The surface this minibinder covers is a helix and the neighbouring β-strand of its target, an AsnC family transcriptional regulator from Pseudomonadota. Every structure and binding outcome here is a computed prediction, untested by experiment.

The target sequence: MIERTVALLSTQKLGLSMTVFVEVKLSGHGRRYLAEFEEAIIGHPEVLECYTMAGGMDFMLKVVAQDIASYERFLRDHLLQLPHVHEAHSNIAMSTVKRTTELPLD

The 88-residue starting binder: SIVSPKEAVSRIRAAMEEAAKDKGKRTGVANATFTLRRKDLGEYGDQRQPLLNEFIENGGYNLLLQIIHKKLTPDIVRIKIRITMIKQ

The binder's second strand pairs with the target strand, its Leu65, Ile67, His69 and Lys71 making backbone hydrogen bonds to target Ile92, Ser90, Ala88 and His86, respectively. Its second helix lies across the target helix, with Arg38 against target Gln81, Leu41 against target Arg76, and Arg48 in a salt bridge with target Glu72. Mutations are always in the binder. Each design is built on and compared with the best so far, the reference, which is initially the starting binder.

As long as L63T and I68Y are included, the binder is predicted to underperform the reference. Both sit on the pairing strand. Tyr68 rests on target His89 as the isoleucine did, and Thr63 grazes target Ile92 and Met94 where the leucine grazed only Met94. The binder helix even gains contacts, so the interface offers no clear reason for the loss. Neither mutation is kept.

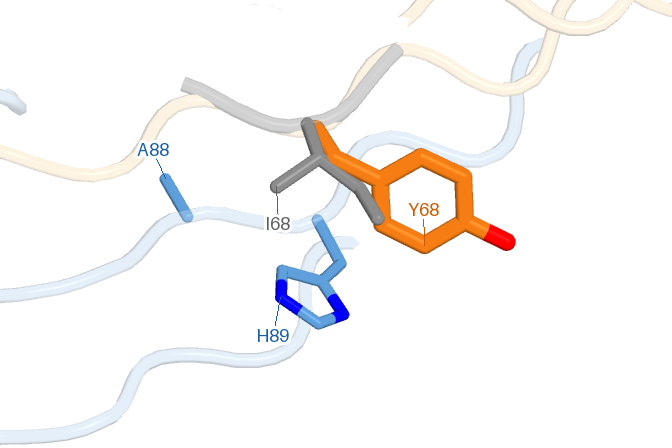
I68Y beside target Ala88 and His89, with the old side chain in gray, the new one in orange and target residues in blue. Throughout, dashed lines are the polar contacts of just the one model drawn; the text counts only contacts that most of the models share.

The thing to know about Q66N with H69Y is that the pair strengthens the modelled interaction. On the strand, Gln66 only brushed target Ser90 and Asn91, whereas Asn66 hydrogen-bonds to Asn91. Tyr69 keeps the histidine's backbone pairing and its contact with target Leu75, adds packing against target Glu72 and Ala88, and hydrogen-bonds to Glu72. The longer aromatic side chain plausibly bridges the target's strand and helix better, though either mutation could be responsible. This design becomes the reference.

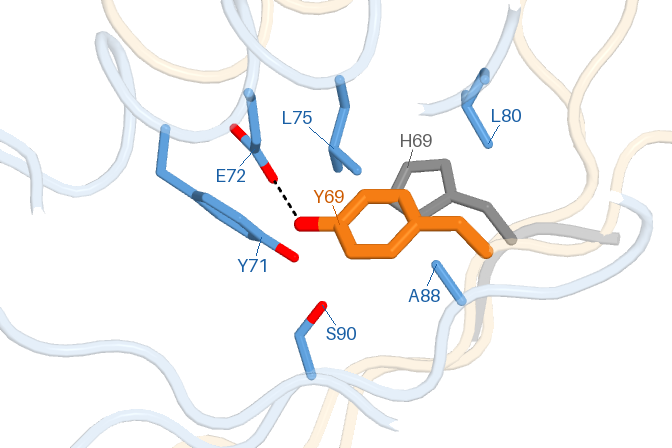
H69Y among target Tyr71, Glu72, Leu75, Leu80, Ala88 and Ser90.

Probably, going by the prediction, R38Q leaves the binder holding the target about as tightly. From the helix, Arg38 lies along target Arg76, Leu80 and Gln81 and hydrogen-bonds to the Arg76 backbone. Glutamine trades all that for a hydrogen bond to Gln81, and binder Lys71 lets go of target Val85. The arginine seems less important than it looks, but with nothing gained it stays.

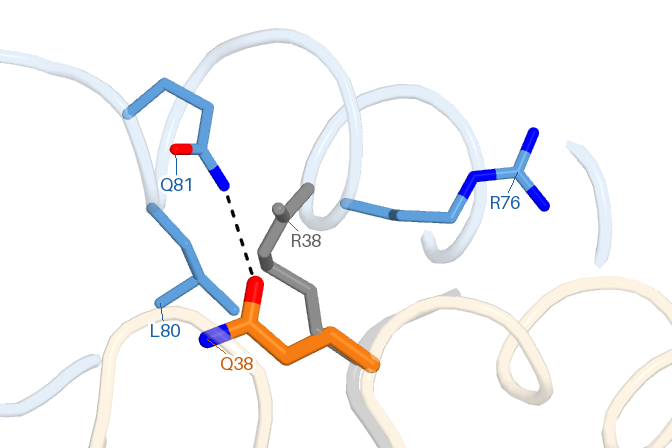
R38Q with target Arg76, Leu80 and Gln81.

Under K71T, predicted affinity goes down. Lys71, at the end of the paired stretch, reaches the backbone of target Leu80 and Val85, where the target helix gives way to a loop. Threonine keeps the strand pairing and bonds to the backbone of target Val85 and His86, but loses Leu80. It is probably too short to span this site, and the lysine is retained.

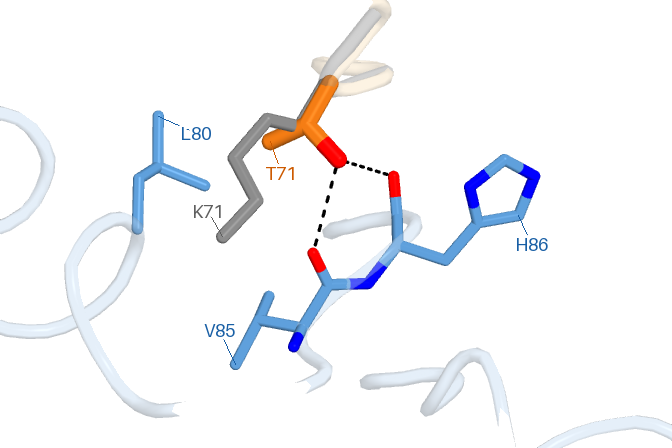
K71T with target Leu80, Val85 and His86.

As long as Y44R and D46N are present, the binder is expected to fall far short of the reference. In the reference helix, Tyr44 leans on target Glu72 and Asp46 forms a salt bridge with target Arg73. The variant cannot be placed reliably on the target, so its contacts are unknown. Removing an acid and adding a base near Arg73 may spoil the charge match, but the two effects cannot be separated. Both mutations are dropped.

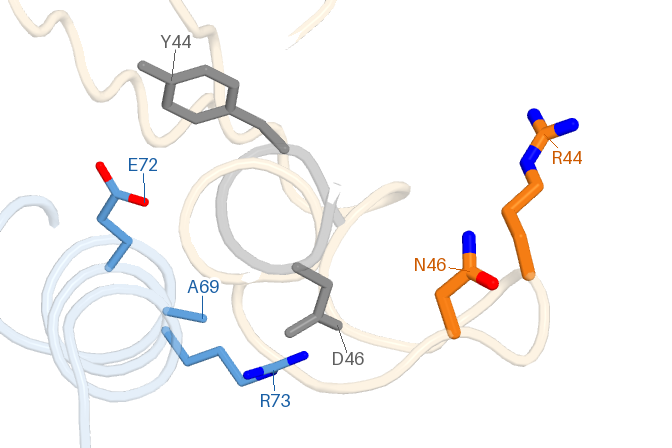
Y44R and D46N, with the variant laid onto the earlier design's pose, near target Ala69, Glu72 and Arg73.

The thing to know about N66T with Y69L is that together they weaken the predicted interaction. Thr66 still hydrogen-bonds to target Asn91. Leu69 keeps the backbone pairing but packs against target Leu80, giving up the tyrosine's side-chain contacts with Glu72, Leu75 and Ala88, and binder Arg38 comes off target Gln81. Suspicion falls on the missing ring, although this pair does not isolate it. The reference stands.

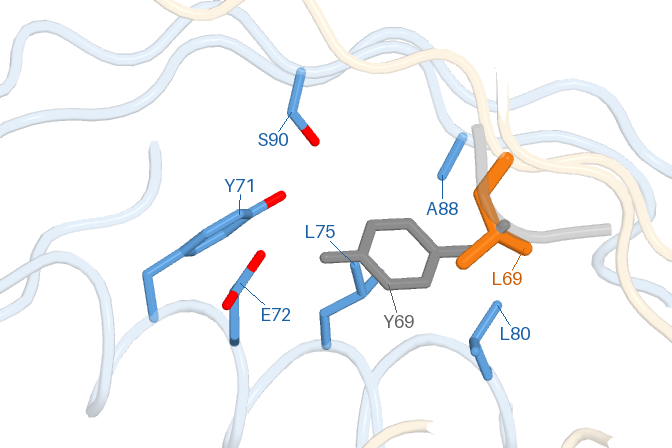
Y69L among target Tyr71, Glu72, Leu75, Leu80, Ala88 and Ser90.

Q49N probably leaves the binder gripping the target more tightly, as modelled. On the helix, Gln49 only skimmed target Ile68, while the shorter amide skims target Asp67, Ile68 and Ala69, at the start of the target helix. Binder Lys71 also picks up a bond to the backbone of target Leu82. These modest changes do not fully explain the gain, but Asn49 joins the reference.

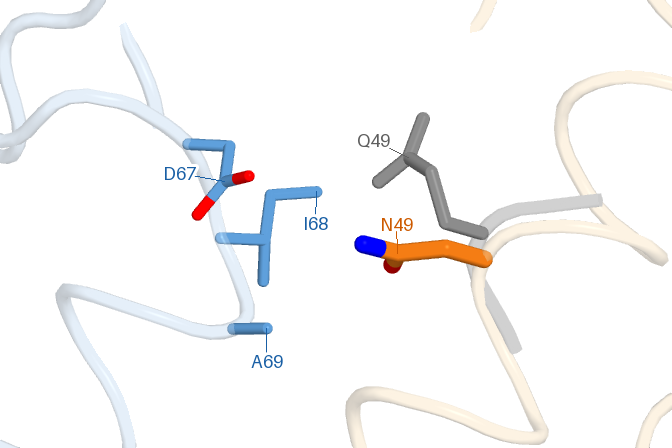
Q49N with target Asp67, Ile68 and Ala69.

Under V29T, computed affinity drops sharply. Position 29 is on the binder's first strand, and neither residue makes lasting contact with the target. Elsewhere, Tyr69 loses its packing against target Ala88, and Lys71 its bond to target Leu82. A hydroxyl in place of a methyl may disturb the binder's own fold, which the interface contacts cannot establish. Val29 stays.

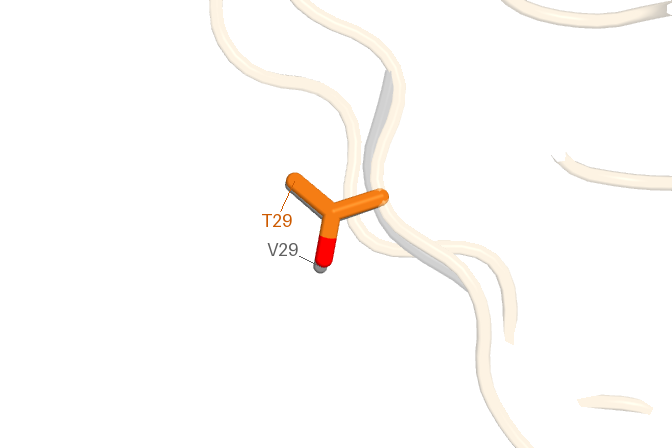
V29T, with the old binder laid onto the new pose and no target residue close enough to be drawn.

As long as R48L and Y69F are included, the binder is predicted to track the reference closely. Leu48 still packs against target Ile68 but cannot form the salt bridge to target Glu72. Phe69 loses the hydrogen bond to that glutamate and the contact with target Tyr71, while keeping the ring's other packing. Binder Leu41 and Asn49 gain contacts along the target helix. Either the polar bonds to Glu72 are worth little or the changes offset each other, and the reference is unchanged.

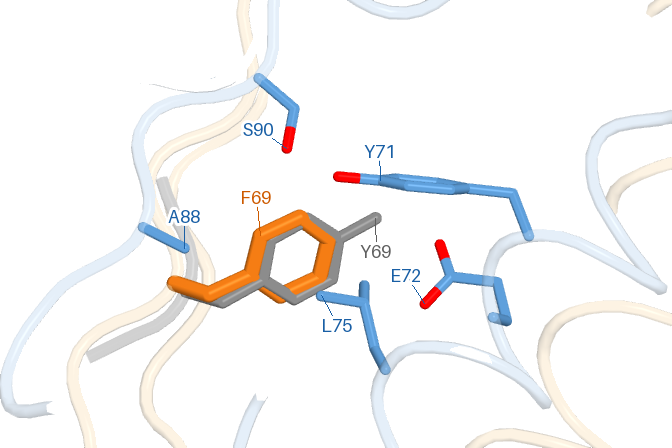
Y69F among target Tyr71, Glu72, Leu75, Ala88 and Ser90.

The thing to know about L52V with L63V is that they greatly weaken the modelled interaction. Leu52 on the helix just reaches target Ile68, and Leu63 on the strand just reaches target Met94. Neither valine stays in touch with the target. That is a large penalty for such light contacts, so the leucines may also support the binder's own packing, and valine is a poorer helix former. Both leucines are kept.

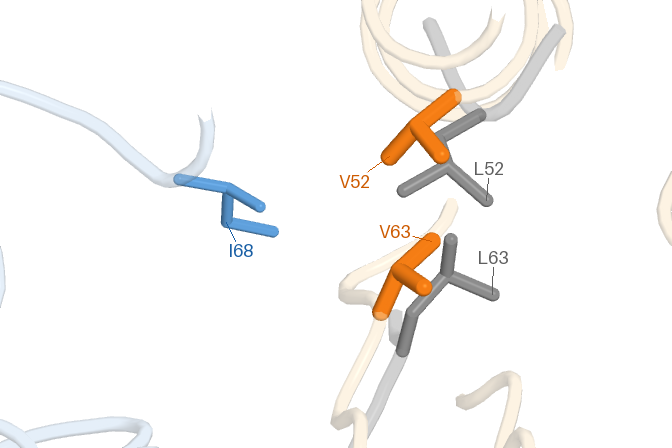
L52V and L63V with target Ile68.

Probably, R48M leaves the binder bound far more tightly, according to the prediction. Arg48 packed against target Ile68 and paired with target Glu72, whereas methionine merely brushes Ile68. The gains appear nearby on the helix, where Leu41 now packs against target Glu72 and Leu75, and Asn49 hydrogen-bonds to target Asp67. A flexible, uncharged side chain may let the helices settle together. Leucine brought similar neighbouring contacts without a gain, though alongside Y69F, so this explanation is tentative. Met48 is carried forward.

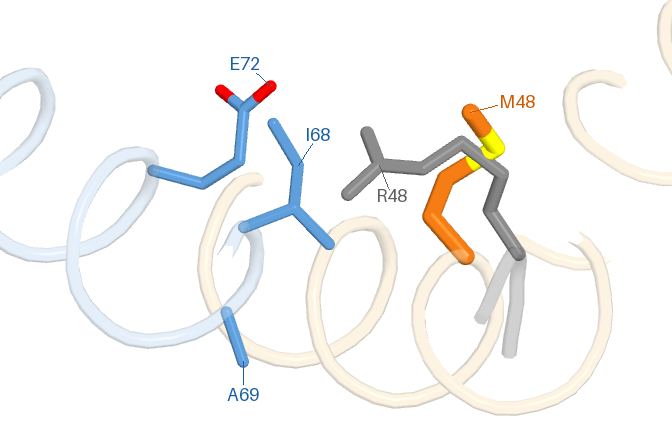
R48M with target Ile68, Ala69 and Glu72.

Under K39E, predicted affinity holds steady. Lysine and glutamate alike only graze target Arg76 from this helix position, and binder Leu52 gains a contact with target Met94. The reversed charge produces no salt bridge, presumably because the side chain is mostly in solvent. The reference keeps Lys39.

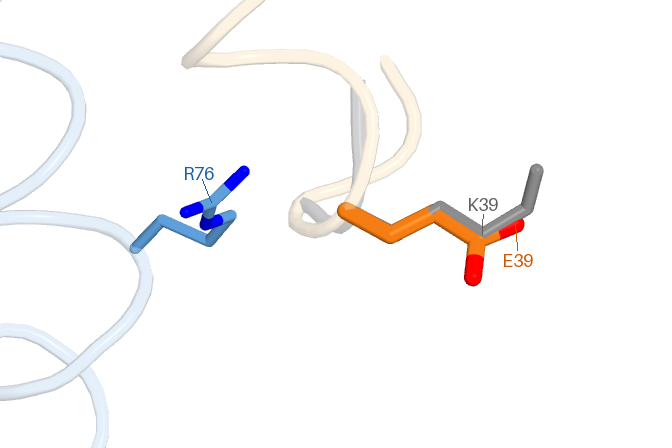
K39E with target Arg76.

With K70T included, the binder is expected to stay level with the reference. Lys70 lies against target His86 and Glu87, and threonine keeps only Glu87, while neighbouring Tyr69 adds a contact with target Ser90. Threonine suits a strand, and the lysine had no salt bridge to lose, which may explain the tolerance. The mutation is not taken up.

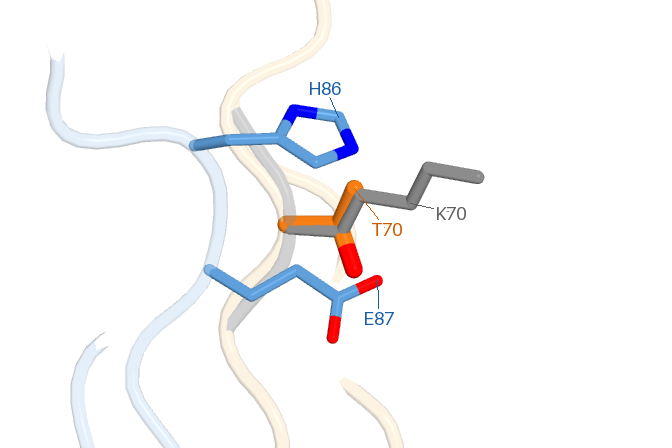
K70T with target His86 and Glu87.

The thing to know about N49G is that it leaves the predicted strength of the interaction essentially alone. By now Asn49 packs against target Asp67 and Ile68, with hydrogen bonds to Asp67 and the Ile68 backbone. Glycine retains only a faint touch on Ile68. Those bonds therefore seem dispensable, and are unlikely to explain the R48M gain by themselves. Asn49 remains.

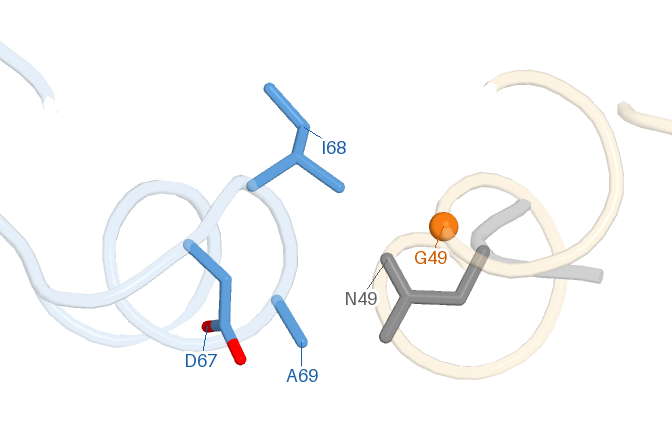
N49G with target Asp67, Ile68 and Ala69.

K71Y probably leaves the binder holding on far less tightly, as computed. The tyrosine packs against target Leu80 and bonds to its backbone, but the lysine's bond to target Val85 is gone, as is the strand pairing with target His86. Binder Arg38 also loses its hold on target Arg76 and Gln81. The bulky ring may pry open this end of the interface, which seems to suit a long, slender hydrogen-bond donor. The reference keeps its lysine.

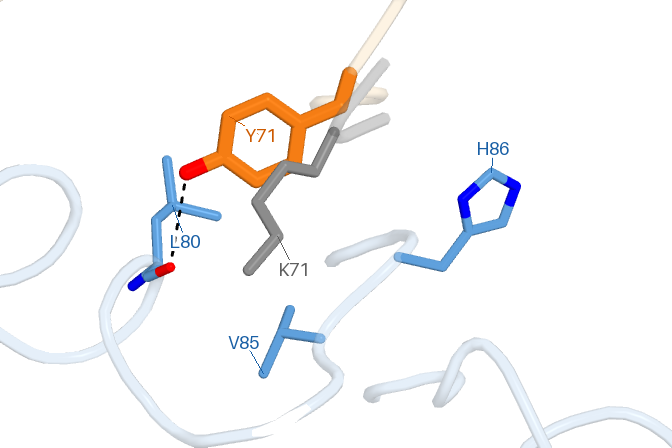
K71Y with target Leu80, Val85 and His86.

Under L64V, modelled affinity stays about where it is. Both residues make only glancing contact with target Ile92, and valine is comfortable in a strand, so there appears to be little to gain or lose. Leu64 stays.

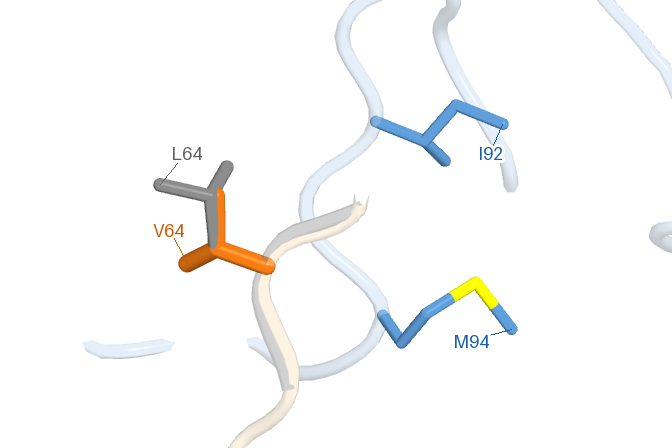
L64V with target Ile92 and Met94.

As long as G45R is included, the binder is predicted to trail the reference by a wide margin. Gly45 faces the target helix, lightly touching its Ile68, Ala69 and Glu72. With arginine there, no dependable binding pose emerges. The likely reason is that the helices approach too closely to admit a large side chain, and the glycine is retained.

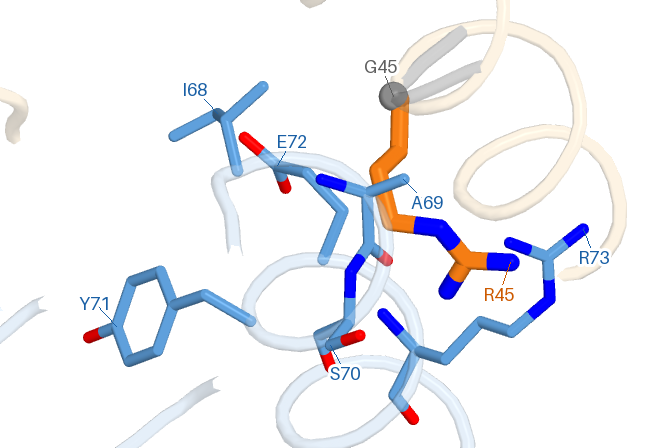
G45R, with the variant laid onto the earlier design's pose, against target residues Ile68 through Arg73.

The best design overall carries R48M, Q49N, Q66N and H69Y. It is predicted to bind far better than the starting binder, with a confidently modelled interface.

Its sequence: SIVSPKEAVSRIRAAMEEAAKDKGKRTGVANATFTLRRKDLGEYGDQMNPLLNEFIENGGYNLLLNIIYKKLTPDIVRIKIRITMIKQ

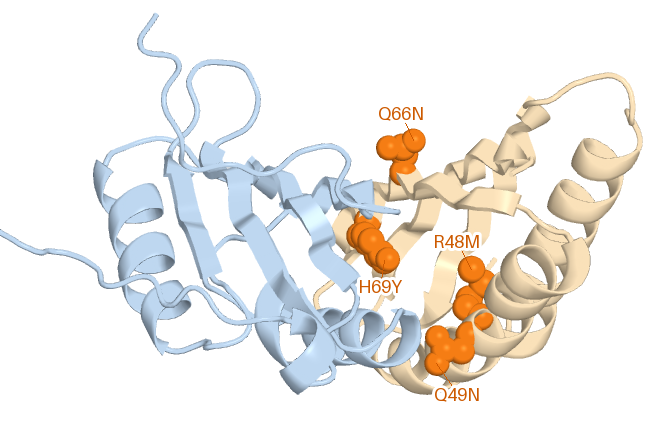
The whole final complex, with the target in pale blue, the binder in pale orange and the side chains changed by R48M, Q49N, Q66N and H69Y as orange spheres.

What the predictions favor against this target is a strand paired along its His86 to Ile92 edge, together with a helix fitted closely against its helix. On the binder strand, they favor an aromatic ring at 69 lying on target Glu72, Leu75 and Ala88, in company with Asn66 bonding to target Asn91. Position 71 does best with lysine reaching the target backbone, and both shorter threonine and bulkier tyrosine lose ground. On the binder helix, Leu41 supplies packing, methionine is preferred to arginine at 48, and 49 does well with something smaller than glutamine. Positions 38, 39, 64 and 70 each tolerate the one substitution tried.

The predictions argue against a bulky residue at binder Gly45, a polar one at Val29, shortening Leu52 and Leu63 together, and combining Y44R with D46N or L63T with I68Y. Several of these residues touch the target lightly or not at all, so sparse contact does not make a position safe to change.